The surface this antibody covers on its target, a DUF1918 domain-containing protein from Micrococcaceae, is mostly strands, with adjoining loops and a short helical stretch. It mixes hydrophobic side chains with arginines and acidic residues.

Target sequence: MNTTELPPATRKGSAVRSTADLSCGDHIEAVYGGAVAHRGQVIRIAPGRELFWITDCPGGTRRLLDLTEFDITHL

Starting antibody: VH: EVKLVESGGGLVQPGGSLRLSCATSGFTFSSYSMAWVRQPPGKALEWLAFIDDDSSGQTTDYSASVKGRFTISRDNSQSILYLQMNTLRAEDSATYYCARHDDELIILDYWGQGTLVTVSA VL: QVLMTQTPLSLPVSLGDQASISCRSSQSLLSRRGTNYIEWYLQKPGQSPKLLIYKGSERLSGVPDRFSGSGSGTDFTLKISRVEAEDLGVYYCFQIVVFPGTFGGGTKLEIK

Here is the predicted structure of the unmutated complex.
């Protein structure tokens, strides 16, 4: 997946372990059971360490992700 | 104590405009997302609009029923939430509530008492 | 958008009865670990809505344990084990997992 704001090489592929690893504008991929479930750009980070919203690729729908439900990596 | 108080409701003709205000106190307003919800007399609640807190860039979302006609905004220096309502229609007649959005639990945890808007020729 | 369909629209009860209110969503609100991001609100006559249940089954602090939420996927239930007069009003289910937020049509709990 190509993005218009490709992350710096040192961040691409890095694991997201809590919302402290995220910033708004980050592009992420969420994997469940070895399959990609969601891709998108982070638009909102909830207080705490577990919840954030993305704009889904390619549709642009705002969707809540629970970080404890997925293996999430920076793209 | 968290308090939310809506004002600015009233009688307006179709095609007209109103601006609703929600005065807030008892919490750090700039750190919370906020929403507007309406309820026509005797009918169900309808979620209308949302605005993020400052750390999330104050992005907005709207229900299809009001998108393009209503604008949610906030003044963090005064701790006031606004709803600008343009091109009003009879079906916009309702009690309008503001609500605080708790982003961690994804809930509307505090609500105001509501302000009545009546759109009538 | 996610459609939330509540049944019944009106639920007449006697005090002390068990009450059961159903909500069906047009898409799954279930996370892969079984958490359901659905909420239940009560609006008492003449008042603003108040949150009762979040995440499908979690009671807000101060909500009596006679209220319980259950369900999964697209089918959810709010139960009141013994209805009291303070429980009367209109109950709404709600989701905002996928914007825009959407309420159910409401269920009026009233004394027959």
């Amino acid at each position: 997946m190509n993005t218009t704001e490709l992350p710096p090489a040192t961040r691409k592929g890095s694991a997201v372990r809590s919302t402290a690893d995220l910033s708004c504008g980050d592009h992420i991929e969420a994997v469940y059971g070895g399959a990609v479930a969601h891709r998108g750009q982070v638009i909102r980070i909830a207080p705490g360490r577990e919840l954030f919203w993305i704009t889904d690729c390619p549709g642009g729908t705002r969707r809540l992700l629970d970080l404890t439900e997925f293996d999430i990596t920076h793209l | 104590e968290v308090k939310l108080v809506e004002s600015g409701g009233g009688l307006v003709q179709p095609g007209g405009s109103l601006r609703l205000s929600c005065a807030t106190s008892g919490f750090t307003f700039s750190s919370y997302s906020m929403a507007w919800v309406r309820q026509p007399p005797g009918k169900a609640l309808e979620w209308l609009a949302f605005i993020d807190d400052d750390s999330s860039g104050q992005t907005t979302d709207y229900s299809a029923s009001v998108k393009g006609r209503f604008t949610i905004s906030r003044d963090n220096s005064q701790s006031i939430l606004y709803l600008q309502m343009n091109t009003l229609r009879a079906e916009d007649s309702a009690t309008y509530y503001c609500a605080r959005h708790d982003d961690e639990l994804i809930i509307l945890d505090y609500w105001g008492q509501g302000t009545l808007v009546t759109v009538s020729a | 958008q996610v459609l939330m369909t509540q049944t019944p629209l009106s639920l007449p009860v006697s005090l002390g009865d068990q009450a059961s209110i159903s909500c069906r969503s047009s898409q799954s609100l279930l996370s892969r670990r079984g958490t359901n991001y659905i909420e239940w609100y009560l609006q008492k006559p003449g008042q603003s809505p108040k949150l009762l249940i979040y995440k499908g089954s979690e009671r807000l602090s101060g909500v009596p344990d006679r209220f319980s939420g259950s369900g999964s996927g697209t089918d959810f239930t709010l139960k009141i084990s013994r209805v009291e007069a303070e429980d009367l009003g209109v109950y709404y289910c709600f989701q905002i997992v996928v914007f825009p937020g959407t309420f159910g049509g409401g269920t009026k709990l009233e004394i027959k």

Structures and outcomes here are all computed predictions, with nothing measured in a lab. Numbering is sequential along each chain. Antibody residues carry VH or VL, and unmarked residues are the target's. Each trial is compared with the baseline, the best design so far.

In the first trial, VH Asp52 in CDR-H2 lies against Arg44 and forms salt bridges with it and Arg62. Is complex formation predicted to be favoured or disfavoured by VH D52W?

Result: Favoured, and this becomes the baseline. The tryptophan packs against Ile43, Arg44, Trp53 and Arg62. Its broad ring probably gains more by covering this patch than it loses in charge pairing.

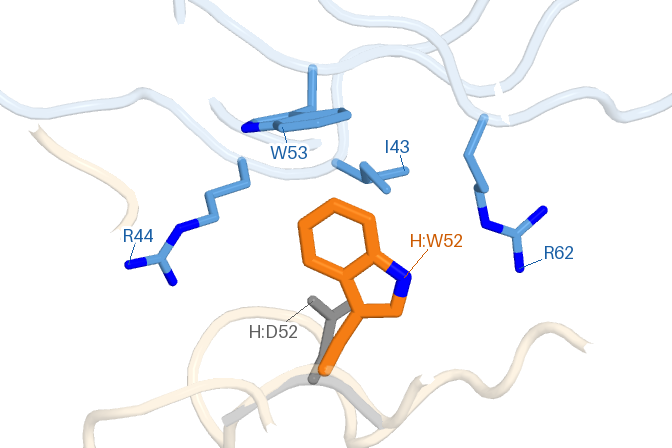
VH D52W beside Ile43, Arg44, Trp53 and Arg62, with the old side chain gray, the new one orange and target residues blue. Only one of the repeated predictions is pictured each time, with dashes for its possible hydrogen bonds; a bond that most other predictions lack is treated as absent in the text.

VL Arg32 in CDR-L1 touches Tyr32 and Glu69, while VL Val97 in CDR-L3 rests on Leu64, hydrogen-bonded backbone to backbone. Is predicted binding impaired by VL R32G with VL V97T?

Result: Not at all; it's enhanced, and both are carried forward. The glycine hardly reaches the target, and the threonine keeps valine's contacts. Removing a bulky side chain may ease the fit, though neither replacement is tested alone.

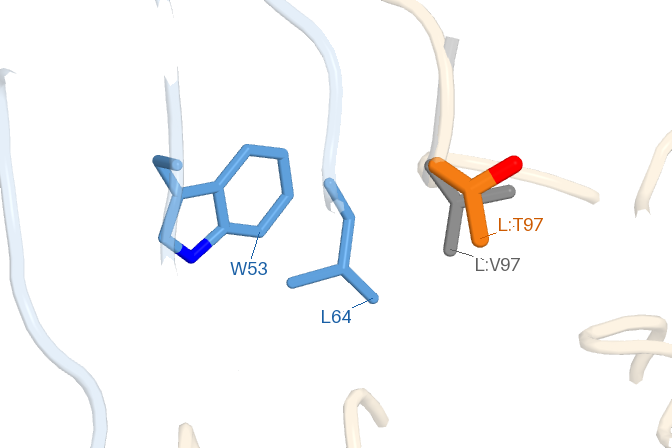
VL V97T with Trp53 and Leu64.

VL Ser31 only grazes Tyr32 and Glu69, and VL Gly101 has no lasting target contact. Would you keep or drop the variant with VL S31R and VL G101L?

Result: Keep it; predicted binding improves, making this the baseline. The arginine hydrogen-bonds to the Leu64 backbone, and VL Arg33 gains a salt bridge with Glu50. These bonds may explain the gain, but an indirect effect of the leucine, which makes no steady contact, remains possible.

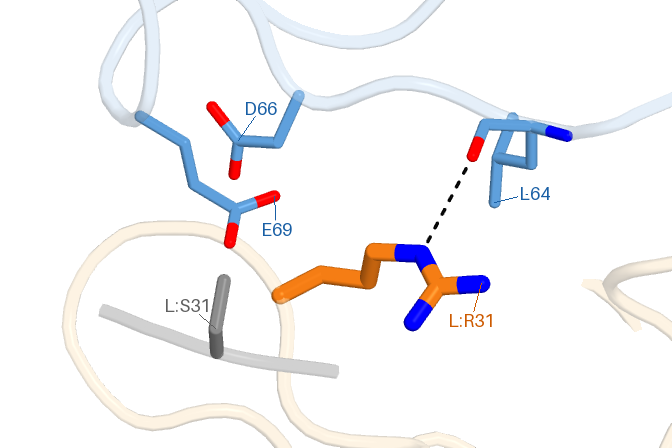
VL S31R with Leu64, Asp66 and Glu69.

VH Ser56 hydrogen-bonds to the Ile43 backbone. VL Phe99 packs against Trp53 and Arg62 and pairs with the Arg62 backbone. Is predicted binding diminished by VH S56L with VL F99Y?

Result: Yes, greatly, so the baseline stands. The variant has no reliable modelled placement on the target. Both replacements add bulk, but contacts cannot show whether crowding is responsible.

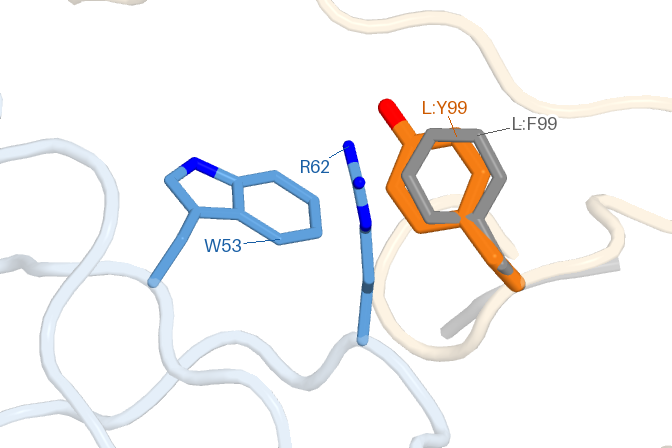
VL F99Y with Trp53 and Arg62.

VH Ser56 still holds the Ile43 backbone, and VH Asp103 in CDR-H3 touches Ala46 and forms a salt bridge with Arg44. What do VH S56G and VH D103I do to the complex's predicted strength?

Result: They strengthen it, and both join the baseline. The glycine gives up the hydrogen bond, while the isoleucine packs against Arg44, Ala46, Pro47 and Trp53. Hydrophobic coverage plausibly outweighs the lost salt bridge, although the glycine may contribute.

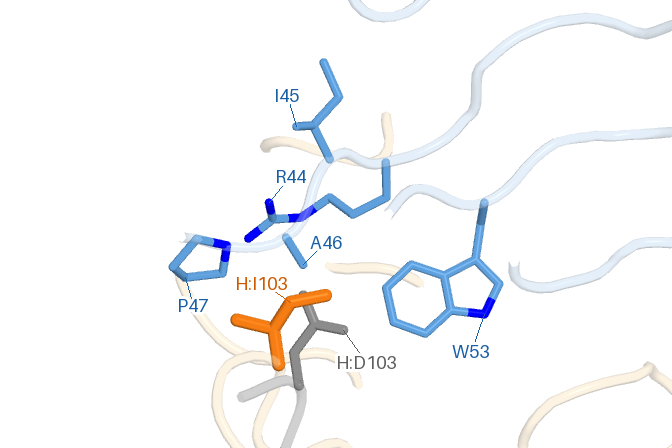
VH D103I with Arg44, Ala46, Pro47 and Trp53.

VH Ser55 leans on Arg44, and VL Thr97 holds Leu64 through packing and backbone bonding. Is complex formation predicted to be favoured or disfavoured by VH S55P with VL T97S?

Result: Strongly disfavoured, and both are discarded. Each position keeps its contacts, and only the touch of VH Glu104 on Pro47 disappears, which hardly explains so large a drop. Proline might strain CDR-H2, or serine might fill its space less well.

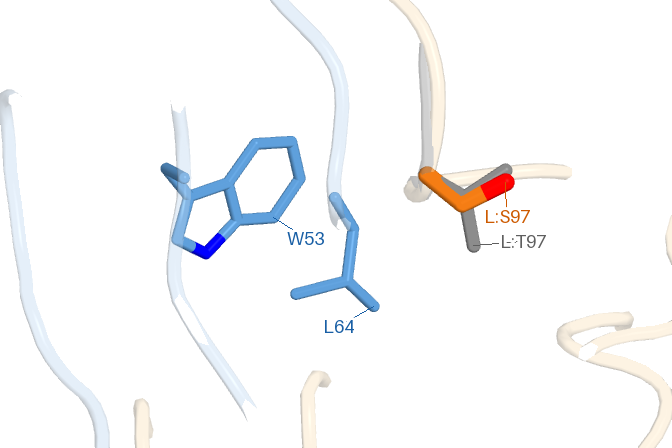
VL T97S with Trp53 and Leu64.

VH Asp53 forms a salt bridge with Arg44, while VL Gly32 skims Asp66, Thr68 and Glu69. Is predicted binding impaired by VH D53N with VL G32R?

Result: Yes, severely, and the baseline stays. No dependable pose emerges. Neutralising the aspartate and restoring the bulky arginine are both plausible causes.

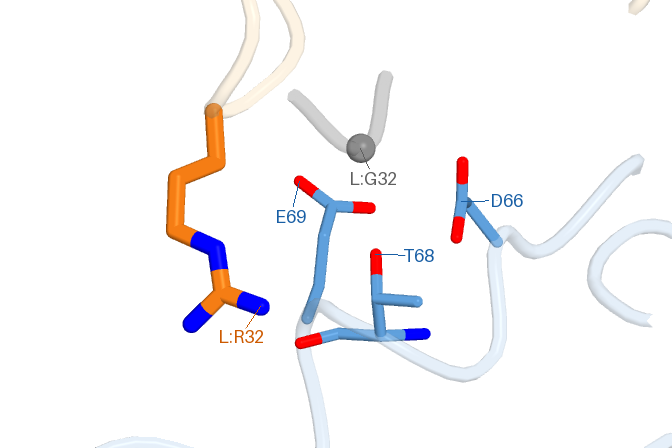
VL G32R overlaid on the earlier pose, with Asp66, Thr68 and Glu69.

VH His101 sits in CDR-H3 without steady target contact. Would you keep or drop the VH H101G variant?

Result: Drop it; predicted binding suffers. The glycine makes no steady contact either, but VH Ile103 loses its packing on Arg44, Ala46 and Pro47. New bonds, including a salt bridge from VH Glu104 to Arg49, apparently fail to compensate. The histidine probably supports the loop's shape.

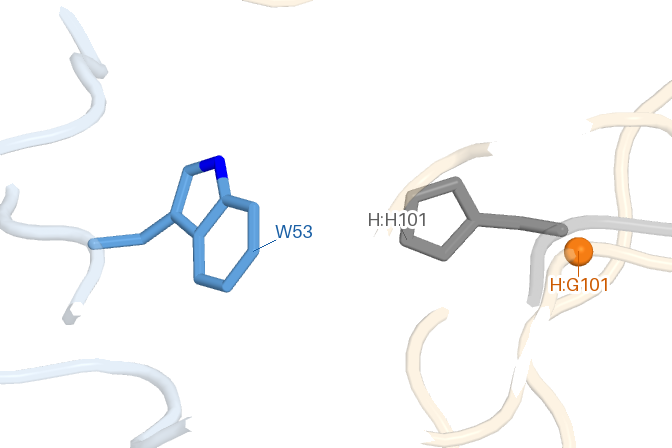
VH H101G with Trp53.

VH Ser31 in CDR-H1 has no regular target partner, and VH Gly56 brushes Ile43 and Arg44. Is predicted binding diminished by VH S31A with VH G56D?

Result: Yes, so neither is retained. The aspartate barely reaches Ile43 and finds no salt bridge, while VH Ser55 slips off Arg44 and VH Thr60 loses its bond to Arg62. Glycine may suit this loop better, but the alanine's effect is not separated.

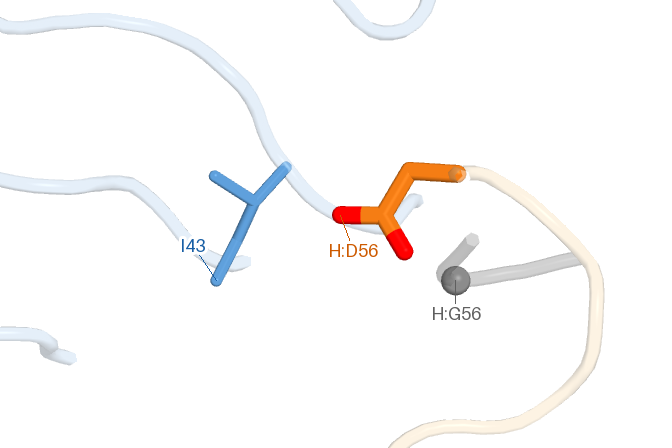
VH G56D with Ile43.

VH Ile103 covers Arg44, Ala46, Pro47 and Trp53, while VL Gly32 scarcely meets the target. What do VH I103D and VL G32S do to the complex's predicted strength?

Result: They weaken it sharply and are set aside. The aspartate regains the Arg44 salt bridge but leaves Ala46, Pro47 and Trp53, and the serine touches Glu69. Lost hydrophobic packing is a likely cost, and VL Lys55 also comes close to the like-charged Arg49.

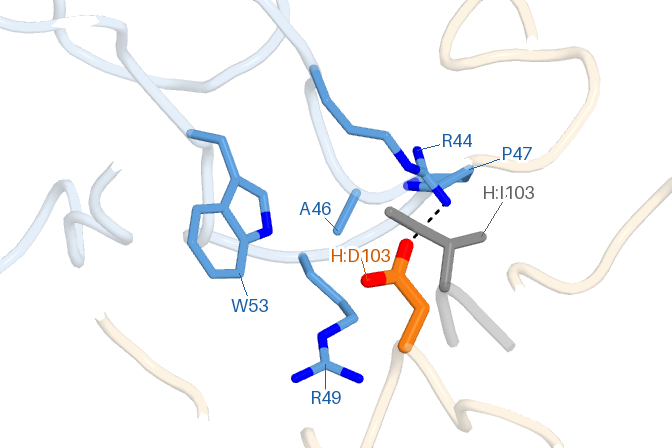
VH I103D with Arg44, Ala46, Pro47, Arg49 and Trp53.

VH Thr59 lies at the fringe of Ile43 and Arg62, as VL Gly32 does with Asp66, Thr68 and Glu69. Is complex formation predicted to be favoured or disfavoured by VH T59S with VL G32N?

Result: Heavily disfavoured, leaving the baseline unchanged. The serine stays peripheral, and the asparagine hydrogen-bonds with Thr68 and Glu69. Yet VL Tyr37 leaves Leu64 and VH Glu104 leaves Pro47, suggesting that the new bonds come with a poorer overall fit.

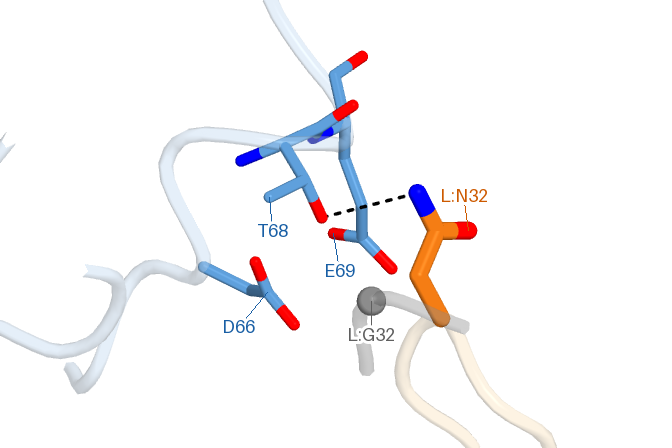
VL G32N with Asp66, Thr68 and Glu69.

VL Gly32 has no side chain to offer nearby Asp66, Thr68 and Glu69. Is predicted binding impaired by VL G32H alone?

Result: Yes, impaired, so glycine stays. The histidine packs on Thr68 and Glu69, but the same contacts with Leu64 and Pro47 are lost. This isolated replacement suggests that the position needs glycine's small size or backbone freedom more than added contact.

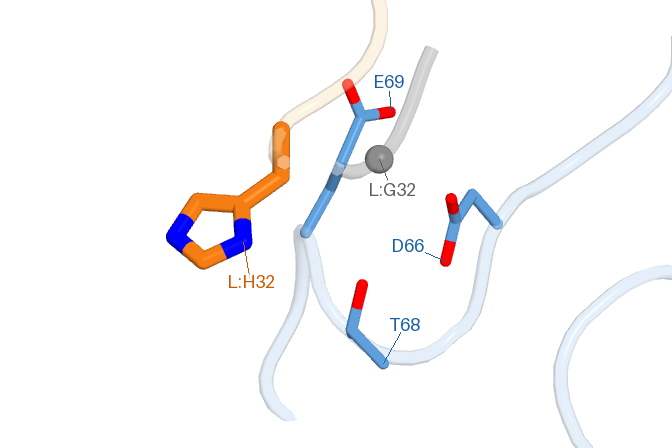
VL G32H with Asp66, Thr68 and Glu69.

VH Glu104 rests on Pro47, and VL Thr97 lies along Leu64. Would you keep or drop the variant with VH E104D and VL T97V?

Result: Either way; predicted binding hardly shifts, and the baseline is retained. The shorter aspartate barely reaches Pro47, while valine preserves the Leu64 packing and backbone bond. Valine and threonine share a branched shape, which may matter more than the hydroxyl.

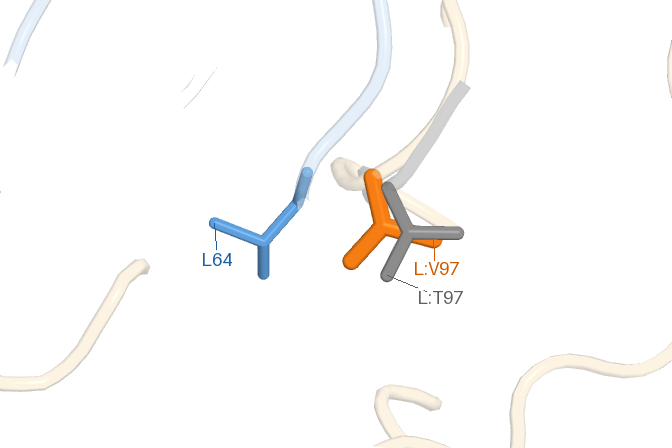
VL T97V with Leu64.

VL Gly32 remains almost clear of the target, and VL Phe99 packs on Arg62 and bonds to its backbone. Is predicted binding diminished by VL G32Y with VL F99Y?

Result: Yes, markedly, and neither goes forward. VL Tyr32 only grazes Asp66 and Glu69, whereas VL Tyr99 keeps Arg62 and adds Trp53. However, VL Arg31 loses its Leu64 bond and VH Ile103 leaves Arg44. Either tyrosine could be unsettling the fit.

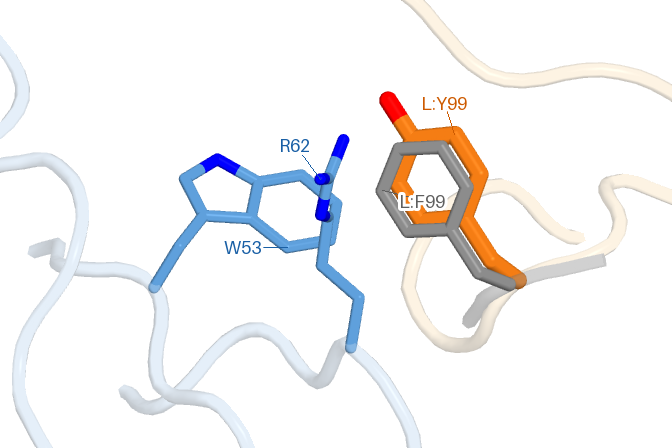
VL F99Y with Trp53 and Arg62.

VH Ile103 spans Arg44, Ala46, Pro47 and Trp53, and VL Phe99 lies against Arg62. What do VH I103E and VL F99D do to the complex's predicted strength?

Result: They weaken it greatly and are rejected. The glutamate hydrogen-bonds to Trp53 but abandons Ala46 and Pro47. The aspartate forms a salt bridge with Arg62, while VH Asp61 loses its own. The variant seems to surrender hydrophobic surface merely to exchange one charge pair for another.

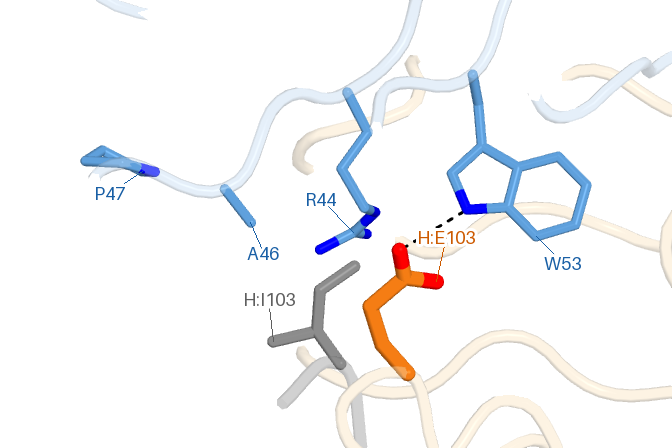
VH I103E with Arg44, Ala46, Pro47 and Trp53.

The best design comes from the fifth trial and carries VH D52W, S56G and D103I with VL S31R, R32G, V97T and G101L. It has a confidently modelled interface and is predicted to bind far better than the start.

Final antibody: VH: EVKLVESGGGLVQPGGSLRLSCATSGFTFSSYSMAWVRQPPGKALEWLAFIWDDSGGQTTDYSASVKGRFTISRDNSQSILYLQMNTLRAEDSATYYCARHDIELIILDYWGQGTLVTVSA VL: QVLMTQTPLSLPVSLGDQASISCRSSQSLLRGRGTNYIEWYLQKPGQSPKLLIYKGSERLSGVPDRFSGSGSGTDFTLKISRVEAEDLGVYYCFQITVFPLTFGGGTKLEIK

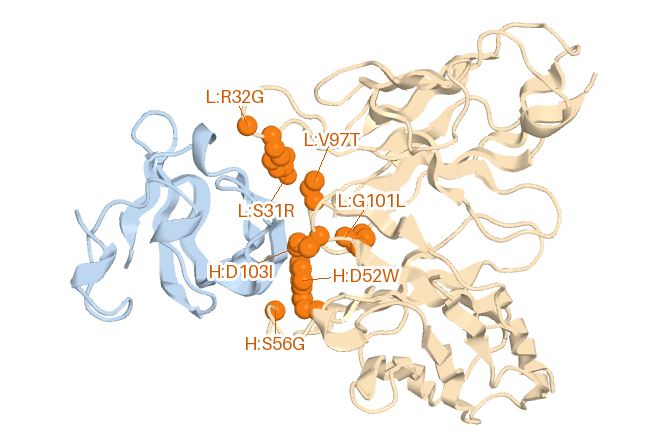
The whole final complex, with the target pale blue, the antibody pale orange and side chains that differ from the start as orange spheres.

For this target, the predictions favour hydrophobic coverage around Arg44 and Trp53: a broad aromatic at VH 52 and a branched aliphatic at VH 103, with VH Ile106 bridging Trp53 and Leu64. Salt bridges accompany this core, from VH Asp53 to Arg44, VH Asp61 to Arg62 and VL Arg33 to Glu50. The strand bearing Arg62 and Leu64 is held through its backbone by VL Phe99, threonine or valine at VL 97, and VL Arg31.

The predictions also favour glycine at VL 32 and keeping VH His101 despite its lack of steady contact. With less certainty, since the evidence comes from paired replacements, they favour glycine at VH 56 and argue against acids at VH 103, proline at VH 55 and replacing VL Phe99. Above all, they discourage trading hydrophobic packing for an extra polar bond.